A binder to this site on a cupin domain protein from Pseudomonadota has to reconcile two kinds of chemistry. The helices and loops that form it place charged side chains and exposed backbone beside small nonpolar patches, so covering the greasy surface risks depriving neighbouring polar groups of water. A nanobody was varied against this site one replacement at a time. All structures and binding effects described here were computed, and none was measured.

Target sequence: MNELTKGPSRVIGPDEGQSFWQPGPHHGHMTIKVGPGVEDDSDPGFAFGTQVLPPGCYVREHGHARNTEILFIYEGTGSAELDGVSQRIGPGSTILLGKYVGHTITNDGAVDMKFAWFFTPPGLDDVIRAVGIPKSEGDSPPQSFERPANMPEILKAAGYATAEEIAAAVRE

Starting nanobody sequence: EVQLVESGGGLVQAGGSLRLFCAASGFTIRRYAIAWLRQAPGKRREWVALIFQSRNIWYADSVKDRFTISRDNAKNTVSLQMNSLKPEDTAIYFCARYYGGKFDLWGQGTQVTVSS

Residues are numbered sequentially along each chain, not by an antibody convention. Each step was compared with the best design so far, and a replacement was carried forward only where stated.

## Step 1: S54R

S54R was a loss for predicted binding. Ser54, in the binder's CDR2, had packed against target Pro36 and made two hydrogen bonds to Asp126, one through the backbone. Arginine kept the packing and the backbone bond and formed a salt bridge with Asp126, but brought its positive charge close to target Arg129. Repulsion may have outweighed the new ion pair.

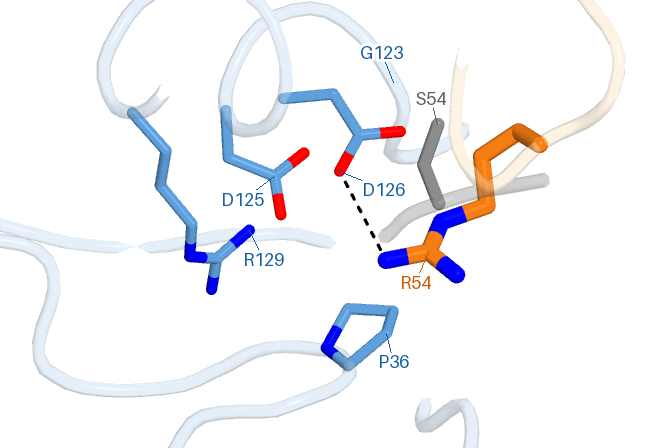
S54R near target Pro36, Asp126 and Arg129, with the old side chain gray, the new one orange and target residues blue. Only one of the repeated predictions is pictured each time, with dashes for its possible hydrogen bonds; the text goes by what most predictions agree on, which may be fewer bonds.

## Step 2: G100W

Modelled binding suffered with G100W. Gly100, in CDR3, had only grazed the target, whereas tryptophan lay against Ile133 and Pro134. Its neighbour Tyr99, however, lost contact with target Phe20, suggesting that the bulky ring disturbed the loop.

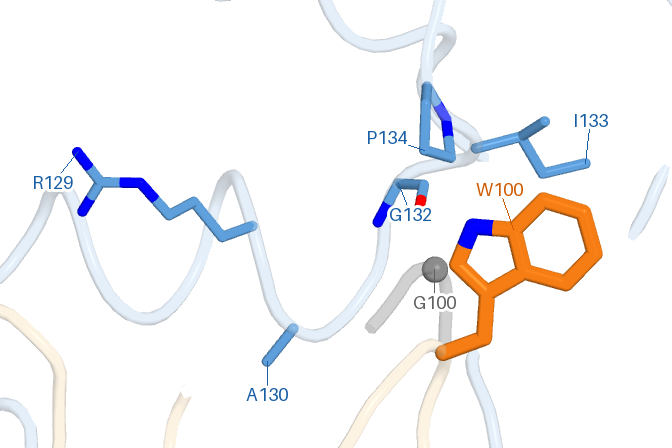
G100W beside target Gly132, Ile133 and Pro134.

## Step 3: N56Y

Once N56Y was introduced, the binder was expected to hold the target far more loosely. Asn56, in CDR2, had hydrogen-bonded to target Arg66, Asp126 and the backbone of Gly123 while resting on Ala157. Tyrosine leaned on Arg66 and Gly123 but made just one hydrogen bond, to the Pro122 backbone. A compact amide both donates and accepts hydrogen bonds, and the ring apparently could not reproduce its geometry.

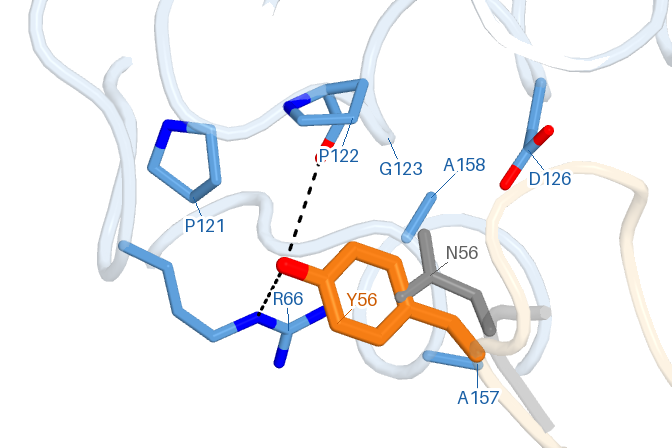
N56Y among target Arg66, Pro122, Gly123 and Asp126.

## Step 4: G100M

With G100M in place, the binder underperformed the best design so far in the predictions. Like tryptophan, methionine reached target Ile133 and Pro134, and binder Tyr99 again parted from Phe20. A more flexible side chain thus did not solve the problem.

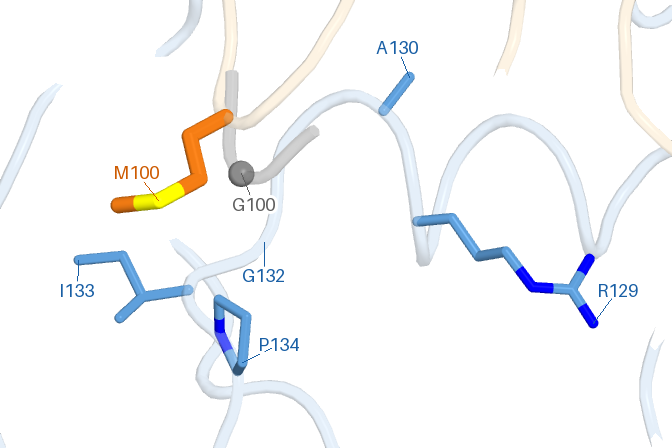
G100M beside target Ile133 and Pro134.

## Step 5: F52I

F52I amounted to a large loss in computed binding. Phe52, in CDR2, had rested against target Asp126 and Ile154. The isoleucine variant could not be placed reliably on the target, so its contacts are unknown. Isoleucine is also hydrophobic, which suggests that the ring's size and flat shape mattered.

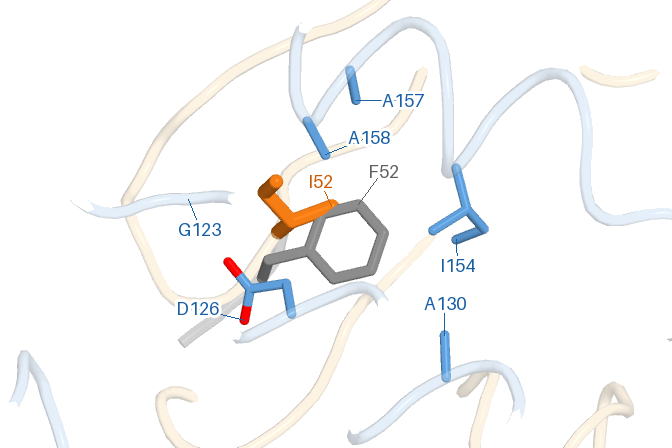
F52I with target Asp126, Ala130 and Ile154.

## Step 6: W58K

In the case of W58K, predicted binding suffered heavily. Trp58, in CDR2, had packed on target Glu153. Lysine might have paired with that acid, but it merely brushed Ala157, and binder Asn56 lost its hydrogen bonds to Arg66 and Gly123. The broad indole probably helped to seat the whole loop.

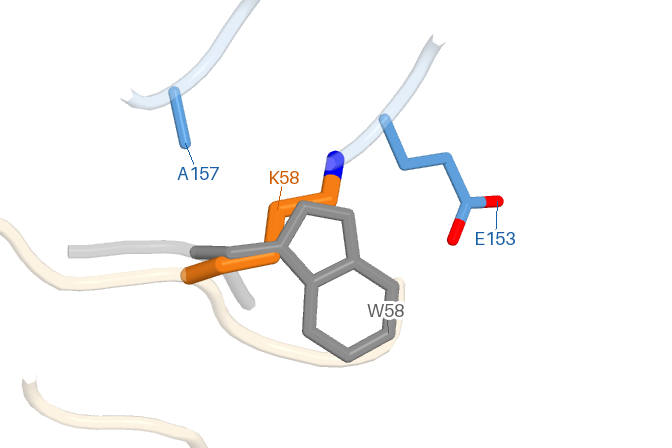
W58K near target Glu153 and Ala157.

## Step 7: Y98A

The Y98A variant was predicted to bind more loosely. Tyr98, in CDR3, had covered target Ala130 and Ile154, while alanine made no lasting contact. A methyl group was presumably too short to reach this nonpolar patch.

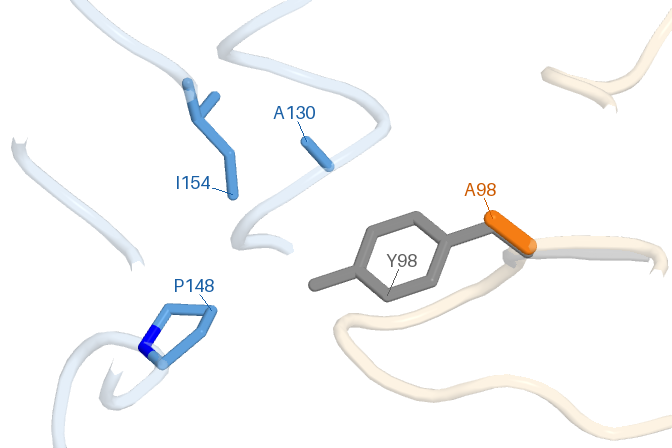
Y98A opposite target Ala130, Pro148 and Ile154.

## Step 8: N56R

With N56R, modelled binding fell below that of the best design so far. Arginine only packed on target Gly123, forfeiting all of asparagine's hydrogen bonds, and binder Ser54 lost its backbone bond to Asp126. Polarity alone seemed insufficient when carried on so long a side chain.

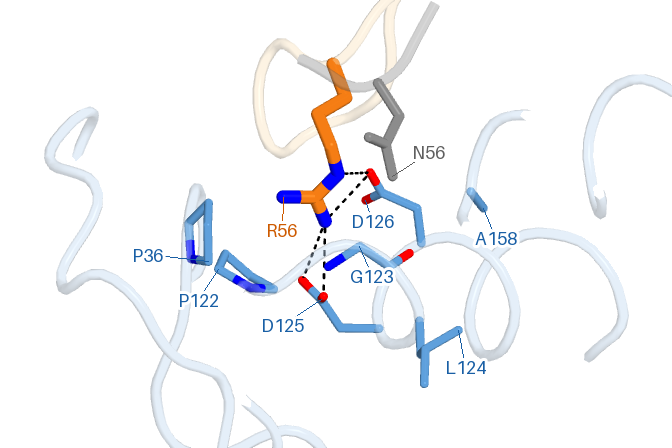
N56R near target Gly123, Asp125 and Asp126.

## Step 9: G101K

G101K was a gain for predicted binding and was carried forward. Gly101, in CDR3, had made a backbone-to-backbone hydrogen bond with target Ala130. Lysine gave this up, but lay along Val131, Gly132, Phe145 and Pro148 and hydrogen-bonded to the backbone of Glu146. Its hydrocarbon stem and polar tip appeared well matched to a nonpolar surface edged by a carbonyl.

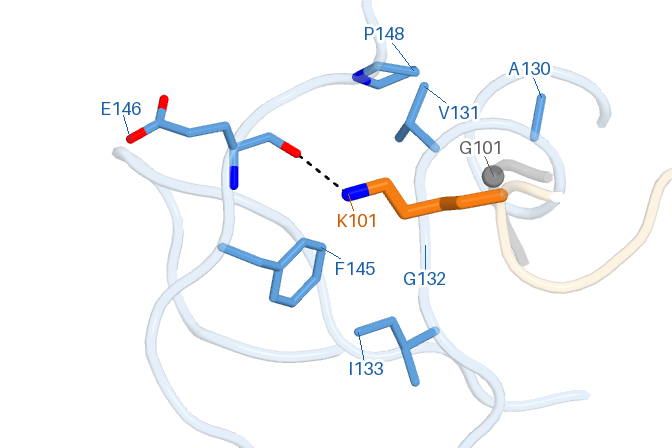
G101K with target Val131, Gly132, Phe145, Glu146 and Pro148.

## Step 10: Y99G

For Y99G, made in the Lys101 design, computed binding declined sharply. Tyr99, in CDR3, had packed against target Phe20 and Pro134, and glycine held neither. Binder Lys101 also left Val131 and Gly132, and a few new contacts elsewhere did not compensate. The ring may therefore have anchored CDR3 as well as covering nonpolar surface.

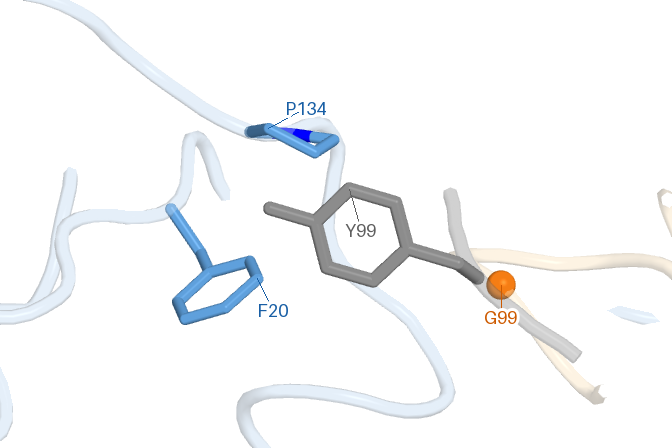
Y99G opposite target Phe20 and Pro134.

## Step 11: N56M

Once N56M was made, the binder was expected to bind much more weakly. Methionine touched target Arg66 and Ala158 but replaced none of asparagine's hydrogen bonds. All three substitutes at this position had now broken the original polar network, the likeliest common reason for their losses.

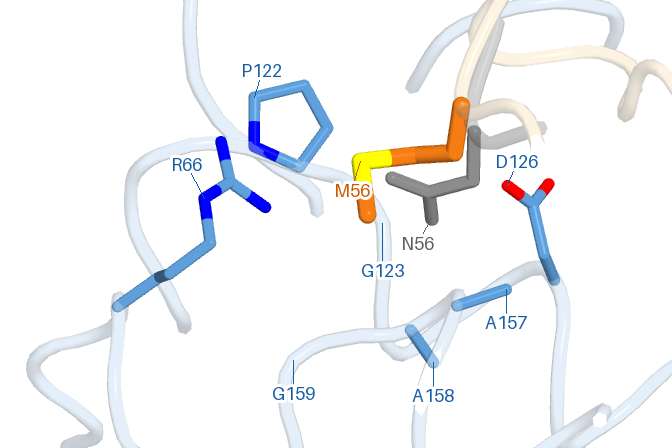
N56M among target Arg66, Gly123, Asp126 and Ala158.

## Step 12: R30E

Carrying R30E, the binder trailed the best design so far in predicted binding. Arg30, in CDR1, had packed on the target loop at Gly37 and Asp40, forming a salt bridge with the latter. Glutamate scarcely met this loop, whose Glu39, Asp40 and Asp41 would be expected to repel another acid.

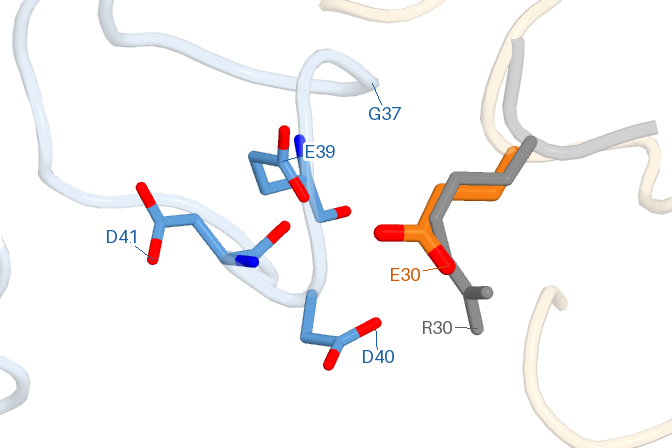
R30E beside target Gly37, Glu39, Asp40 and Asp41.

## Step 13: S54G

S54G counted as a loss for modelled binding. Glycine retained the backbone hydrogen bond to target Asp126 but lacked serine's hydroxyl bond and its contact with Pro36. Together with the arginine result, this pointed to a preference for a small, neutral hydrogen-bond donor.

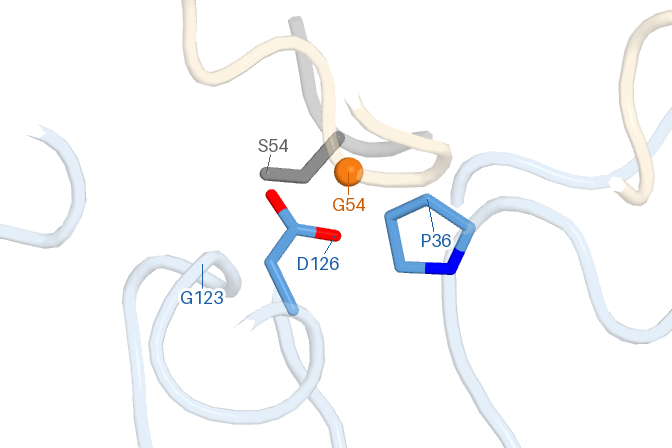
S54G near target Pro36, Gly123 and Asp126.

## Step 14: G100A

With G100A, too, predicted binding suffered. Alanine packed on target Pro134, which glycine had only skimmed, and no other contact was lost, so the contacts do not explain the result. Since tryptophan and methionine also fared worse, the loop may require a backbone conformation that glycine adopts most easily.

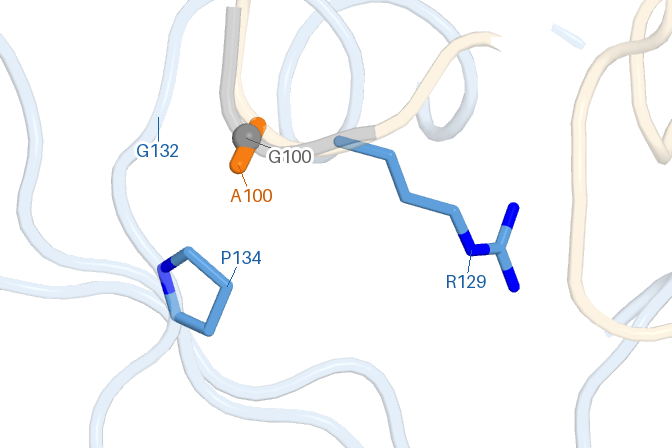
G100A near target Arg129, Gly132 and Pro134.

## Step 15: K101R

Once K101R was introduced, the binder was predicted to hold the target more tightly, and this variant became the best design so far. Arginine preserved lysine's packing and its bond to the target's Glu146 backbone, and added a hydrogen bond to the Val131 backbone. Binder Phe52 also gained contact with Ala157. The guanidinium group, with its several donors, plausibly profited from bridging two stretches of target chain.

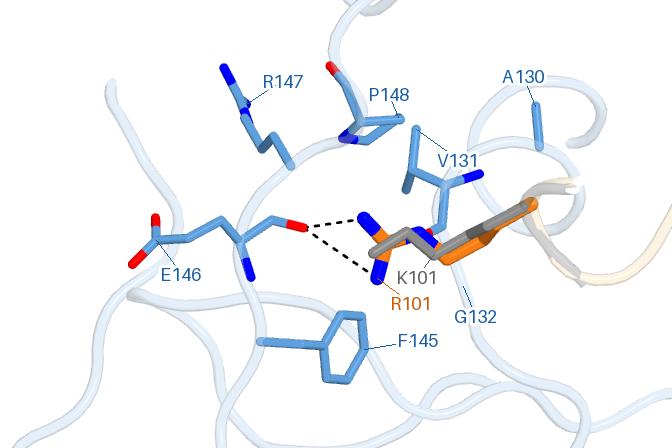
K101R with target Val131, Gly132, Phe145, Glu146 and Pro148.

## Step 16: F52N

With F52N in place, computed binding fell far short of the Arg101 design. Phe52 had by then been packing on target Asp126, Ile154 and Ala157, and the asparagine variant yielded no trustworthy binding geometry. Neither a polar nor a branched nonpolar substitute had served, consistent with a need for the aromatic ring.

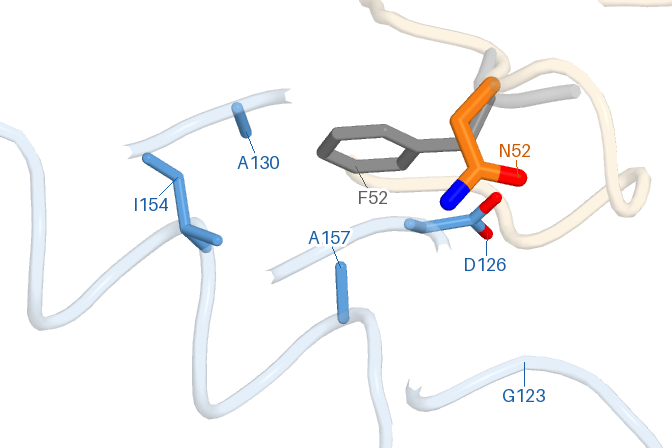
F52N, with the variant laid onto the earlier design's pose, near target Asp126, Ile154 and Ala157.

## Step 17: I57V

I57V made essentially no difference to predicted binding and was not retained. In CDR2, both isoleucine and valine made only glancing contact with target Ala157, so removing one carbon probably changed little at the interface.

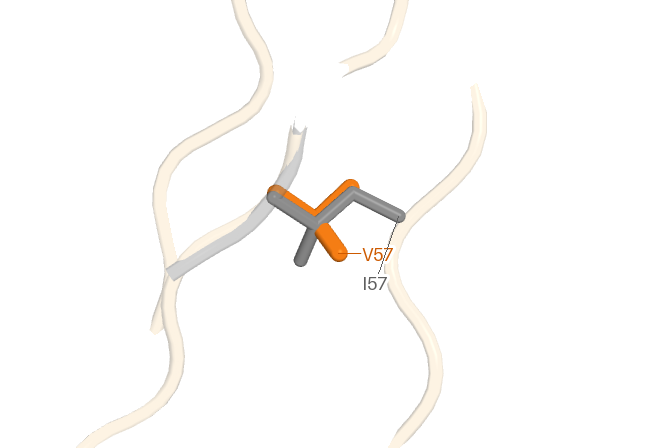
I57V, with no target residue close enough to be drawn.

## Step 18: Y99R

As for Y99R, modelled binding deteriorated greatly. Arginine still reached target Pro134 but not Phe20, and new contacts made by binder Phe52, Gln53 and Tyr98 did not offset the change. As with glycine, the loss of aromatic packing on Phe20 was a likely cause.

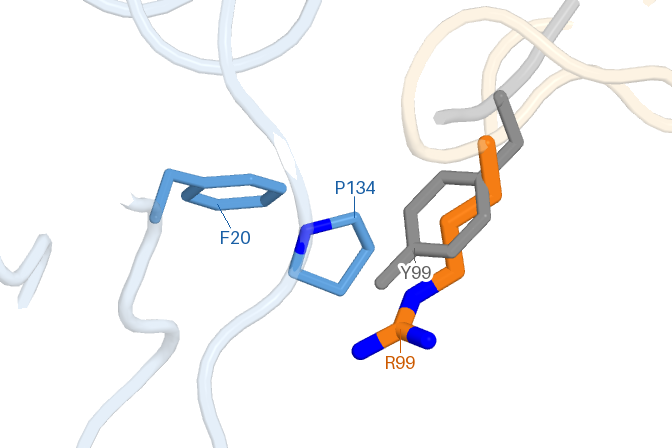
Y99R opposite target Phe20 and Pro134.

## The resulting design

The best design overall was that of step 15, which differed from the start only by G101R, reached through lysine. Its predicted binding was far better than that of the starting nanobody, and its interface was modelled with confidence.

Final nanobody sequence: EVQLVESGGGLVQAGGSLRLFCAASGFTIRRYAIAWLRQAPGKRREWVALIFQSRNIWYADSVKDRFTISRDNAKNTVSLQMNSLKPEDTAIYFCARYYGRKFDLWGQGTQVTVSS

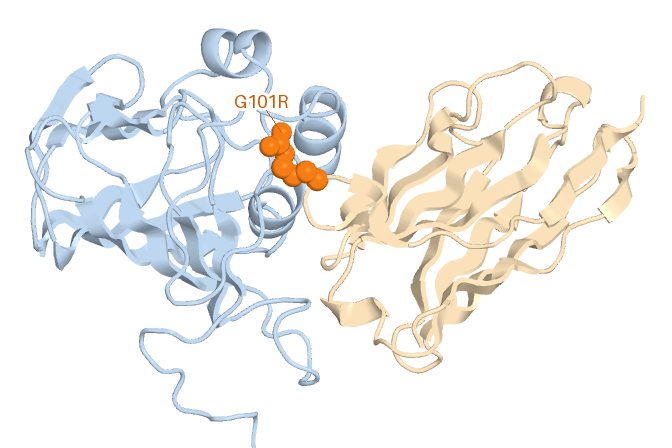
The whole final complex, with the target pale blue, the binder pale orange and the side chain that differs from the start as orange spheres.

## What the target asks of a binder

The predictions favored aromatic side chains at four binder positions: Phe52 against target Asp126, Ile154 and Ala157, Trp58 against Glu153, Tyr98 over Ala130, and Tyr99 against Phe20 and Pro134. Around target Asp126 they favored short, neutral polar groups, namely Ser54 and especially Asn56, which also engaged Arg66 and the Gly123 backbone. Long, positive side chains suited position 30, facing the acidic loop at Asp40, and position 101, where arginine packed along Phe145 and Pro148 and bonded to the Val131 and Glu146 backbones.

The same predictions argued against giving up the rings, enlarging residues 54 or 56, removing the Ser54 hydroxyl, placing an acid at 30, or putting any of the tested side chains on Gly100. Position 57 tolerated a conservative change. Added contact or opposite charge was not enough in itself, and was favored only where it appeared to fit the local geometry of both chains.